Mutating a minibinder against 8-oxo-dGTP diphosphatase

The target is 8-oxo-dGTP diphosphatase: MNEAVGAIFLSKSTGHMMLNLRSERSTYSNNWAFVGGKLEHNETPLQGLMREIKEELGNSIPNIIDIIPFDVFCTKNGKFKYYSFVIVVENEFVPTLNHESSGYAWVRIGSWPKPLHPGAKNTLLNTNLMKDFYSLWESIREGTQFVNSLPYRY

The starting binder is: MPTLEEVVRRLIELKERDPEAFRRLYDRSDDAIARIVMRFILGGEPADVVVEAFERLLERYPGSLESLVRAL

Predicted complex (target, then binder):
Amino acid sequence: MNEAVGAIFLSKSTGHMMLNLRSERSTYSNNWAFVGGKLEHNETPLQGLMREIKEELGNSIPNIIDIIPFDVFCTKNGKFKYYSFVIVVENEFVPTLNHESSGYAWVRIGSWPKPLHPGAKNTLLNTNLMKDFYSLWESIREGTQFVNSLPYRY
Amino acid sequence: MPTLEEVVRRLIELKERDPEAFRRLYDRSDDAIARIVMRFILGGEPADVVVEAFERLLERYPGSLESLVRAL
Repeated sequence: MNEAVGAIFLSKSTGHMMLNLRSERSTYSNNWAFVGGKLEHNETPLQGLMREIKEELGNSIPNIIDIIPFDVFCTKNGKFKYYSFVIVVENEFVPTLNHESSGYAWVRIGSWPKPLHPGAKNTLLNTNLMKDFYSLWESIREGTQFVNSLPYRY
Repeated sequence: MPTLEEVVRRLIELKERDPEAFRRLYDRSDDAIARIVMRFILGGEPADVVVEAFERLLERYPGSLESLVRAL
């Protein structure tokens, strides 16, 4: 089983999400993806998430408002599994990119750059998940109890 | 001041012993990082995973650890 994690940064102020452009040195080079990567041996999704955002954002970790499990995607052949988390920040920020990324963009829902990494593609082209993402943003903006009390089910 | 590991283990014990008390603690918390820690405890993450995931963040924001300590 090949497993990976993705960090979907959500800007509370704009409702935009951040995508990274994978470098020429990466698998799926020049594809747009979430911040993240493959899980290491014996690493849980949460452990992998925190490691990847540290590696890719360094010491410039933005002021995080929330971390919310969002989706688990598994390919039909069972050979790939992708865990995504929404990471809520107050505002859009300029990430400190490492050599694995050659660019970034804050995008509005539906305005996806191309091509998308398969993990991001399976998330971003799912209309129900994007409706859930928009509703999550609305809840965070309004400060409702549902955001603060919702367990996300994998 | 207790360690993050001690605090996390006490929170897990509270969740297991008295889930309603844990939920009230979670609902009352106004510290973002403290709530994130409790969210993943609520989701069933084991103590060592939670500690590893958040220890560096809580070192940078010691007020959040203090918030968890006061809640217990």

Every structure and binding effect described here is a computational prediction, not a measurement.

What happens when the binder's arginine 35 and phenylalanine 40 both become tyrosine? Arg35 has no steady contact, while Phe40 lies against target Leu46, Ile67, Pro69 and Phe85. Predicted affinity falls sharply, and the mutant has no reliable placement. A hydroxyl may suit that hydrophobic patch poorly, though either mutation could be responsible.

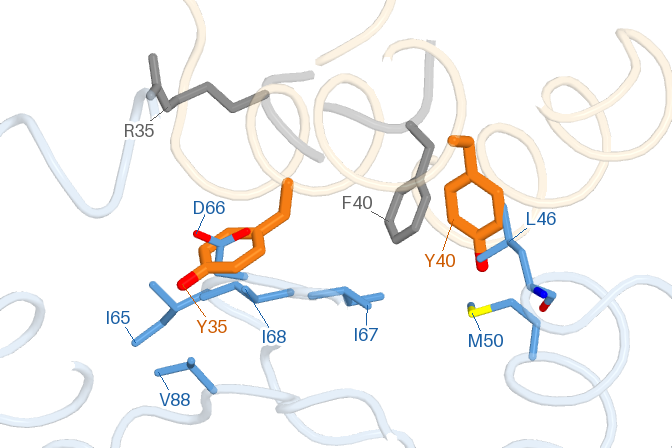
Tyrosines 35 and 40 overlaid on the earlier pose near target Leu46, Asp66 and Ile67, with old side chains gray, new ones orange and target residues blue. Here and below, any dashes link polar atoms that lie close in one sampled model; some don't hold up in repeat predictions, and the text doesn't count them.

How does the binder fare with arginine 23 to leucine and isoleucine 36 to aspartate? Arg23 makes no lasting contact, and Ile36 rests on target Asp66 and Ile67. The predicted effect is strongly negative, with no dependable pose. Aspartate would bring a negative charge beside target Asp66, a plausible cause that this pair does not isolate.

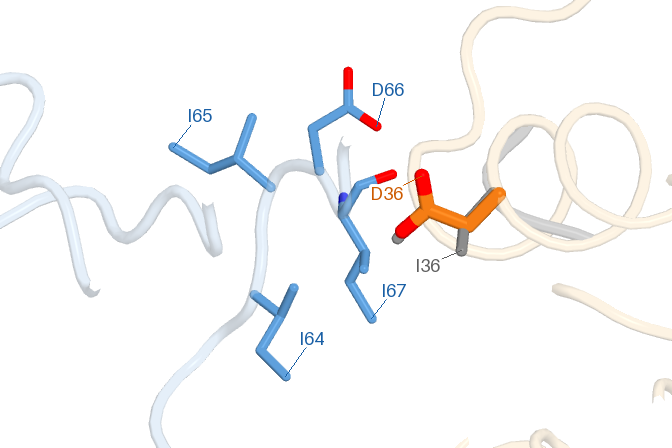
Isoleucine 36 to aspartate, overlaid on the earlier pose near target Asp66 and Ile67.

What about tyrosine 26 to phenylalanine with arginine 60 to leucine? The binder's Tyr26 leans on target Asn148, and its Arg60 grazes target Asn59 and Ile61. The modelled interaction gets stronger, and this mutant replaces the starting design as the reference. Neither new residue holds a steady contact, and binder Arg39 loses its hydrogen bond to the target's Ile67 backbone, so the contacts do not explain the gain.

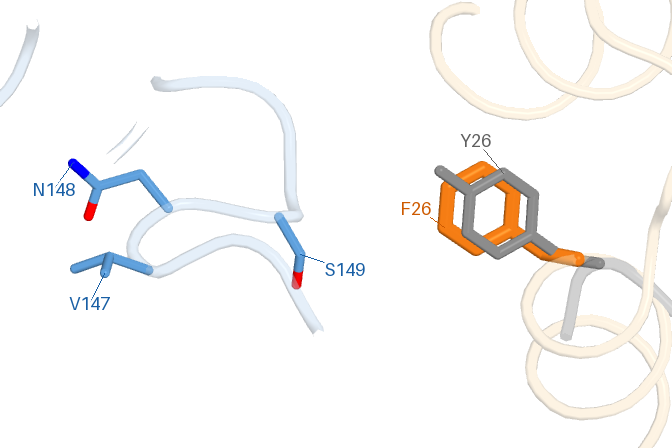
Tyrosine 26 to phenylalanine, with target Val147, Asn148 and Ser149.

What follows from alanine 32 to valine with phenylalanine 40 to methionine? In the reference, Ala32 touches target Ile65 and Phe40 covers the patch around target Leu46. The calculation heavily disfavors the pair. The binder sits differently, with Val32 on target Ser135 and Leu136 and Met40 along target Pro69 to Val72. Losing the aromatic ring may loosen the original seating, though branching at position 32 could also contribute.

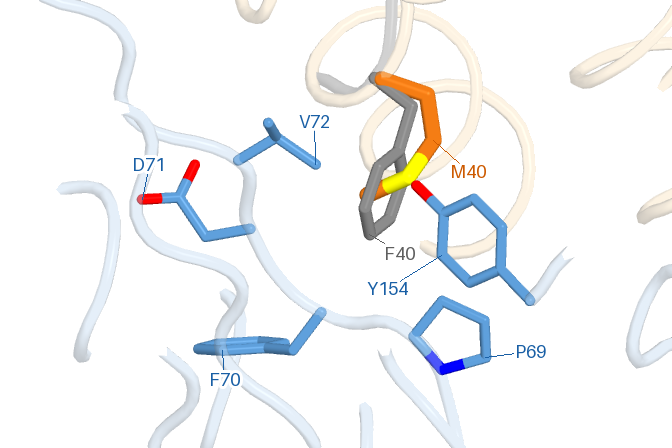
Phenylalanine 40 to methionine near target Pro69 to Val72, with the old binder overlaid on the new pose.

How do arginine 23 to isoleucine, leucine 42 to threonine and glycine 43 to tyrosine act together? Of these binder residues, only Gly43 reaches the target, brushing Pro151 and Tyr154. They are predicted to be very damaging. Tyr43 meets target Pro69, binder Glu45 gains a hydrogen bond to target Tyr154, and the other two new residues make no steady contact. These added contacts leave the loss unexplained.

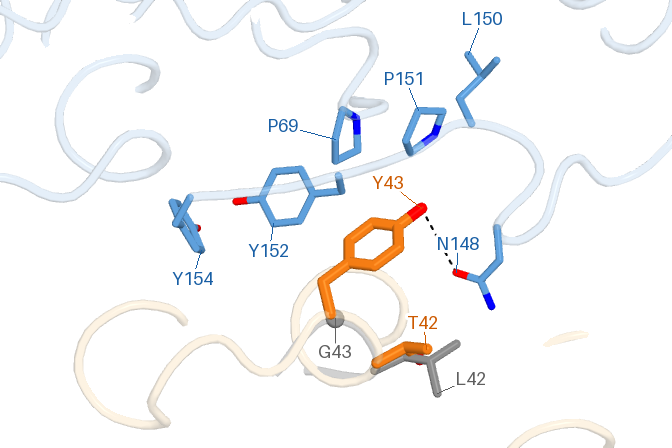
Glycine 43 to tyrosine and leucine 42 to threonine, with target Pro69, Pro151 and Tyr154.

What does alanine 53 to isoleucine do alone? Ala53, in the binder's fourth helix, sits against target Leu46. Predicted affinity falls a long way. The pose shifts, putting Ile53 on target Pro69, while binder Val49 leaves target Thr44 and binder Phe54 leaves target Leu46 and Met50. The branched side chain is probably too large for this close approach.

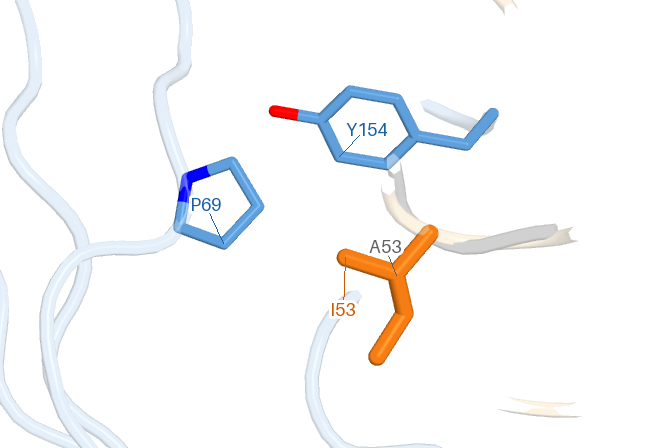
Alanine 53 to isoleucine near target Pro69 and Tyr154, with the old binder overlaid on the new pose.

And alanine 32 to glutamine, where the binder's third helix meets target Ile65? The modelled interaction gets much weaker. Gln32 still touches Ile65, and binder Arg39 even regains its hydrogen bond to the target's Ile67 backbone. The contacts offer no explanation, although a long, flexible side chain may be awkward here.

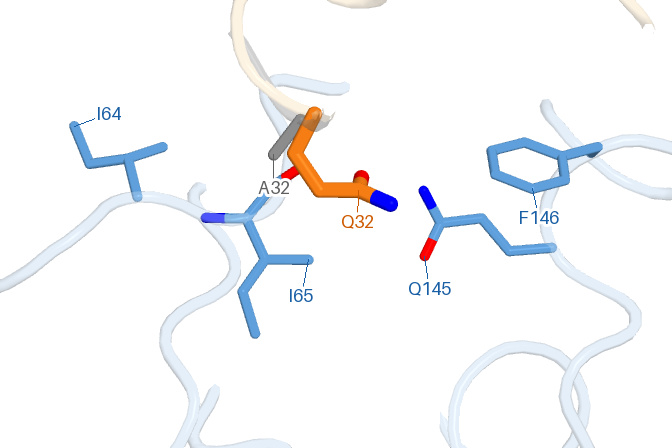
Alanine 32 to glutamine, with target Ile64, Ile65, Gln145 and Phe146.

What comes of arginine 39 to glutamate? The binder's Arg39 forms a salt bridge with target Asp66 and lies against target Ile68. The predicted effect is severely negative, and no convincing pose emerges. Reversing the charge likely turns attraction to Asp66 into repulsion.

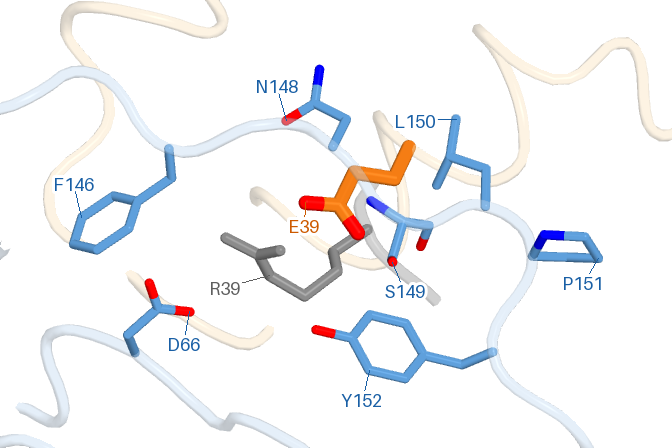
Arginine 39 to glutamate, with target Asp66, Phe146 and Asn148.

Suppose the mutations are arginine 39 to methionine and leucine 42 to tyrosine? Arg39 holds the bridge to target Asp66, whereas Leu42 has no regular partner. This mutant is strongly disfavored by the calculation and cannot be placed with confidence. Methionine is long but uncharged, so the missing bridge is a likely cause, with Tyr42's share unknown.

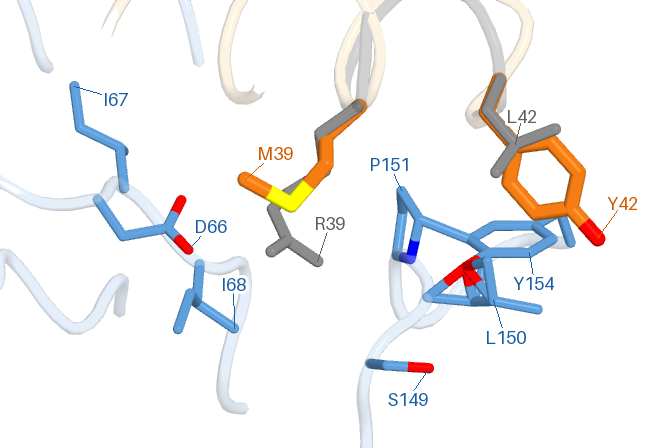
Methionine 39 and tyrosine 42 overlaid on the earlier pose near target Asp66, Ile68 and Pro151.

What results from arginine 23 to tryptophan, arginine 39 to tyrosine and tyrosine 61 to aspartate? Besides the bridging Arg39, these replace a binder residue without steady contacts and the loop residue Tyr61, which skims target Asn63. Predicted affinity falls steeply, and the pose is uncertain. The salt bridge is again a suspect, but the three effects cannot be separated here.

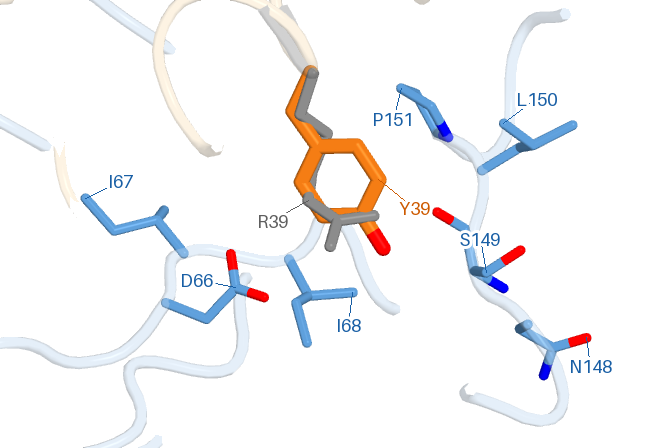
Arginine 39 to tyrosine, overlaid on the earlier pose near target Asp66, Ile67 and Ile68.

What if arginine 39 to tyrosine is the only mutation, replacing the side chain that touches target Asp66 and Ile68? It is predicted to be highly damaging, again without a trustworthy pose. This mutation is therefore enough for a large loss, probably because a neutral ring cannot supply the charge that pairs with Asp66.

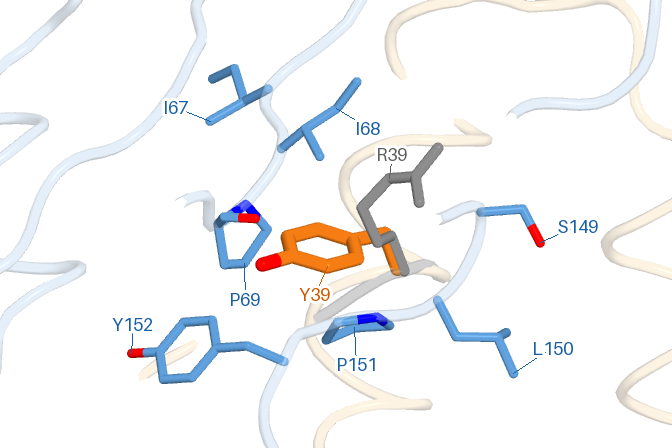
Arginine 39 to tyrosine, overlaid on the earlier pose near target Ile67, Ile68 and Pro69.

How does phenylalanine 40 to tryptophan combine with phenylalanine 54 to valine? Both binder rings touch target Leu46, with Phe40 also reaching Ile67, Pro69 and Phe85, and Phe54 reaching Met50. The modelled interaction becomes far weaker. In a shifted pose, Trp40 keeps only Leu46 and Ile67, and Val54 has no steady contact. Binder Arg56 and Leu57 move onto target Met50, and binder Arg35 hydrogen-bonds to target Gln145. Enlarging one ring while removing the other seems to spoil the fit.

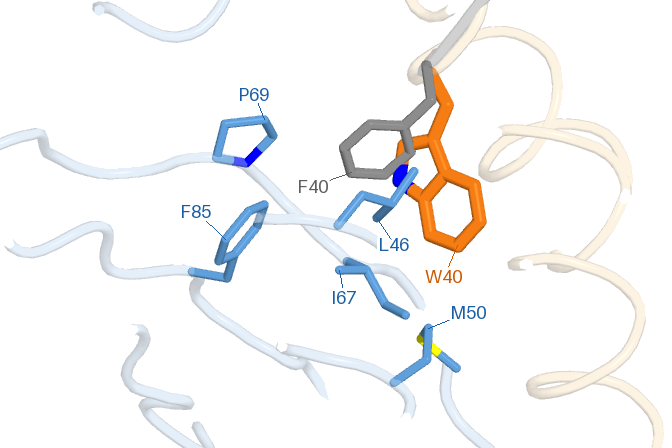
Phenylalanine 40 to tryptophan, with target Leu46, Met50, Ile67, Pro69 and Phe85.

What is the effect of arginine 35 to threonine with leucine 42 to phenylalanine? The reference's Arg35 only brushes target Ile65 and Asp66, and its Leu42 has no stable contact. Predicted affinity falls greatly, with no reliable pose. Such sparse contacts explain little, though threonine removes a positive charge near Asp66 and tends to suit helices less well.

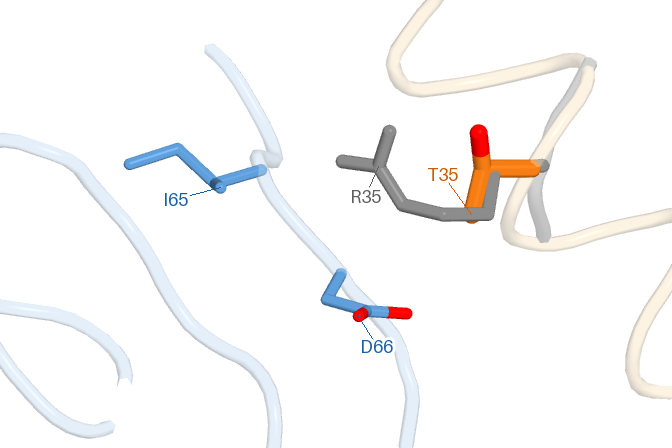
Arginine 35 to threonine, overlaid on the earlier pose near target Ile65 and Asp66.

What about isoleucine 36 to lysine with alanine 53 to glutamate? The binder's Ile36 contacts target Asp66 and Ile67, and its Ala53 contacts target Leu46. The calculation strongly disfavors this mutant. It adopts another pose, where Lys36 forms a salt bridge with Asp66 and Glu53 has no steady partner. The bridge apparently cannot make up for placing charges at two nonpolar contact points.

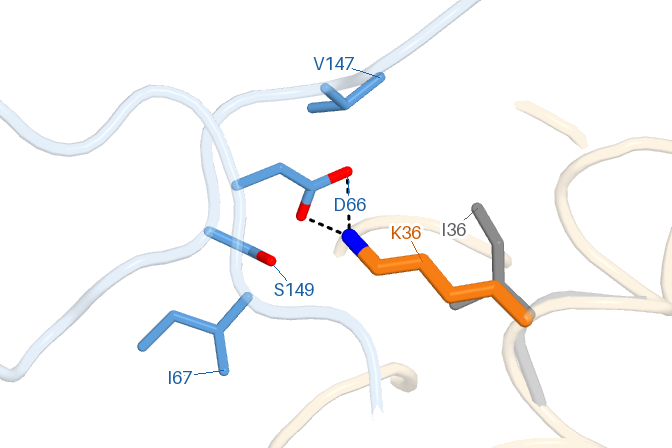
Isoleucine 36 to lysine near target Asp66 and Ile67, with the old binder overlaid on the new pose.

How does arginine 39 to lysine fare, at the binder's contact with target Asp66 and Ile68? It is predicted to be advantageous, and Lys39 joins Phe26 and Leu60 in the reference. Lysine keeps the salt bridge and hydrogen-bonds to the target's Ile67 backbone. Binder Ile36, Ala53 and Leu60 gain contacts with target Ile64, Met50 and Ile61, respectively. Binder Phe40 loses target Phe85, while binder Arg56 moves away from the like charge of target Lys54. Keeping the positive charge on a smaller group may let the helices settle better.

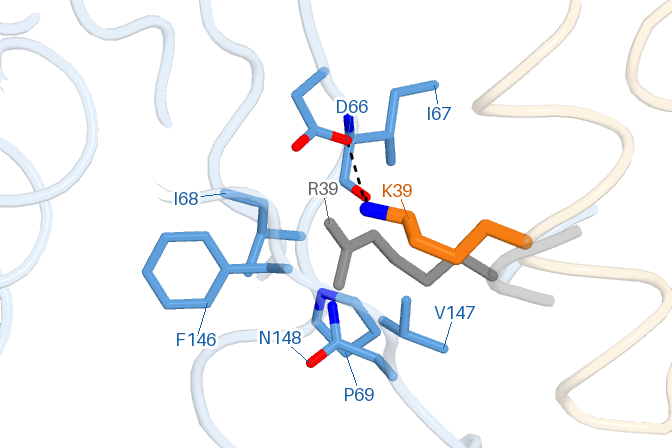
Arginine 39 to lysine, with target Asp66, Ile67 and Ile68.

What does valine 49 to histidine do? Val49, on the binder's fourth helix, rests against target Thr44 and Gln47. The predicted effect is negative and large. The binder takes a different pose, with His49 touching only Thr44, which suggests that the ring is too bulky for the original arrangement.

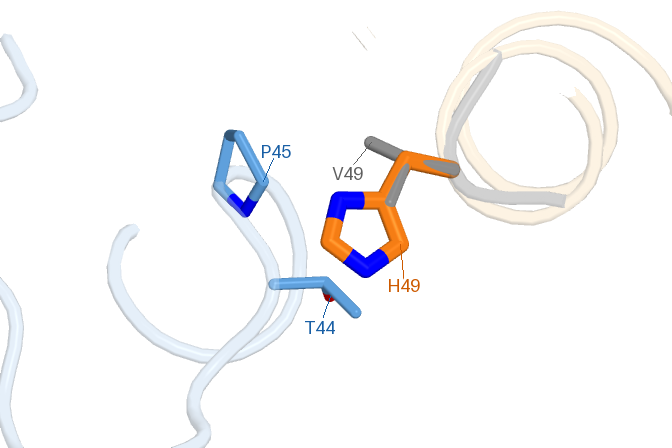
Valine 49 to histidine near target Thr44 and Pro45, with the old binder overlaid on the new pose.

What happens with alanine 32 to asparagine, glycine 43 to leucine and valine 49 to serine? Ala32 touches target Ile65, Gly43 grazes target Leu150 and Arg153, and Val49 meets target Thr44 and Gln47. Predicted affinity rises, and all three mutations enter the reference. Asn32 stays on Ile65, Leu43 lies against target Tyr152, and Ser49 hydrogen-bonds to Thr44 while still touching Gln47. Binder Glu45 also bonds to Thr44, and binder Phe40 and Phe54 pick up target Phe85 and Ile67, respectively, although the binder loses contacts with target Ile61 and Ile64. The new hydrogen bonds and hydrophobic contacts may outweigh those losses, but no single mutation can take the credit.

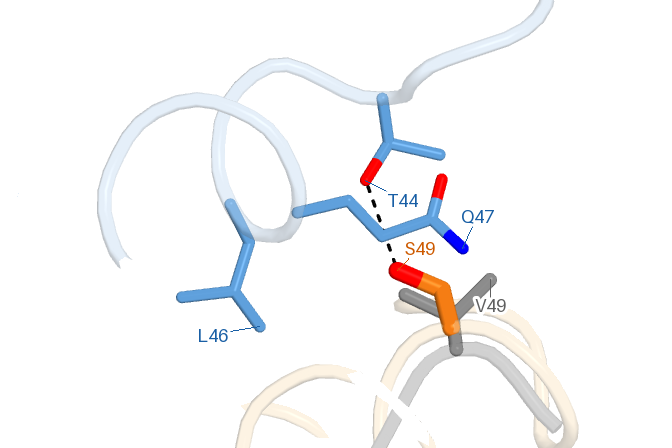
Valine 49 to serine, with target Thr44, Leu46 and Gln47.

This mutant is the best overall, with a confidently modelled interface and far higher predicted affinity than the starting design. It carries Phe26, Asn32, Lys39, Leu43, Ser49 and Leu60: MPTLEEVVRRLIELKERDPEAFRRLFDRSDDNIARIVMKFILLGEPADSVVEAFERLLELYPGSLESLVRAL

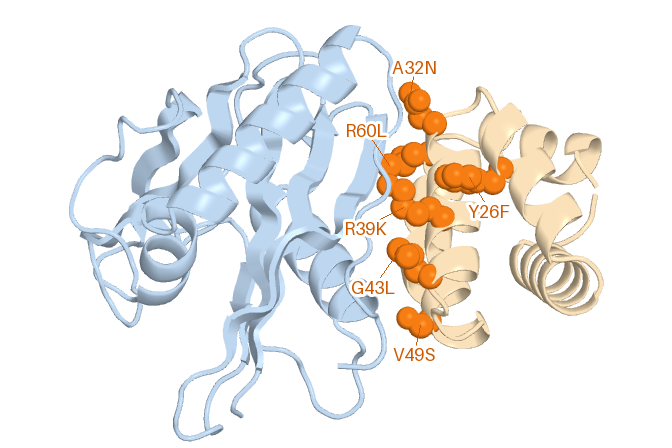
The final complex, with the target pale blue, the binder pale orange and side chains that differ from the start as orange spheres.

The predictions favor a binder that covers the target's hydrophobic patch of Leu46, Met50, Ile67, Pro69 and Phe85 with Ile36, Phe40, a small Ala53 and Phe54. Beside it, they favor a positive charge at binder position 39 to pair with target Asp66, with lysine ahead of arginine. At the edges, the favored combination puts binder Ser49 at target Thr44, Leu43 at target Tyr152 and Asn32 at target Ile65, though these were tested only together.

The calculations disfavor neutral or acidic residues at binder position 39, isoleucine at 53, histidine at 49 and glutamine at 32. Every mutant that replaces Ile36, Phe40 or Phe54 also fares poorly in the predictions, but each carries another mutation, so the case for keeping those three is less direct.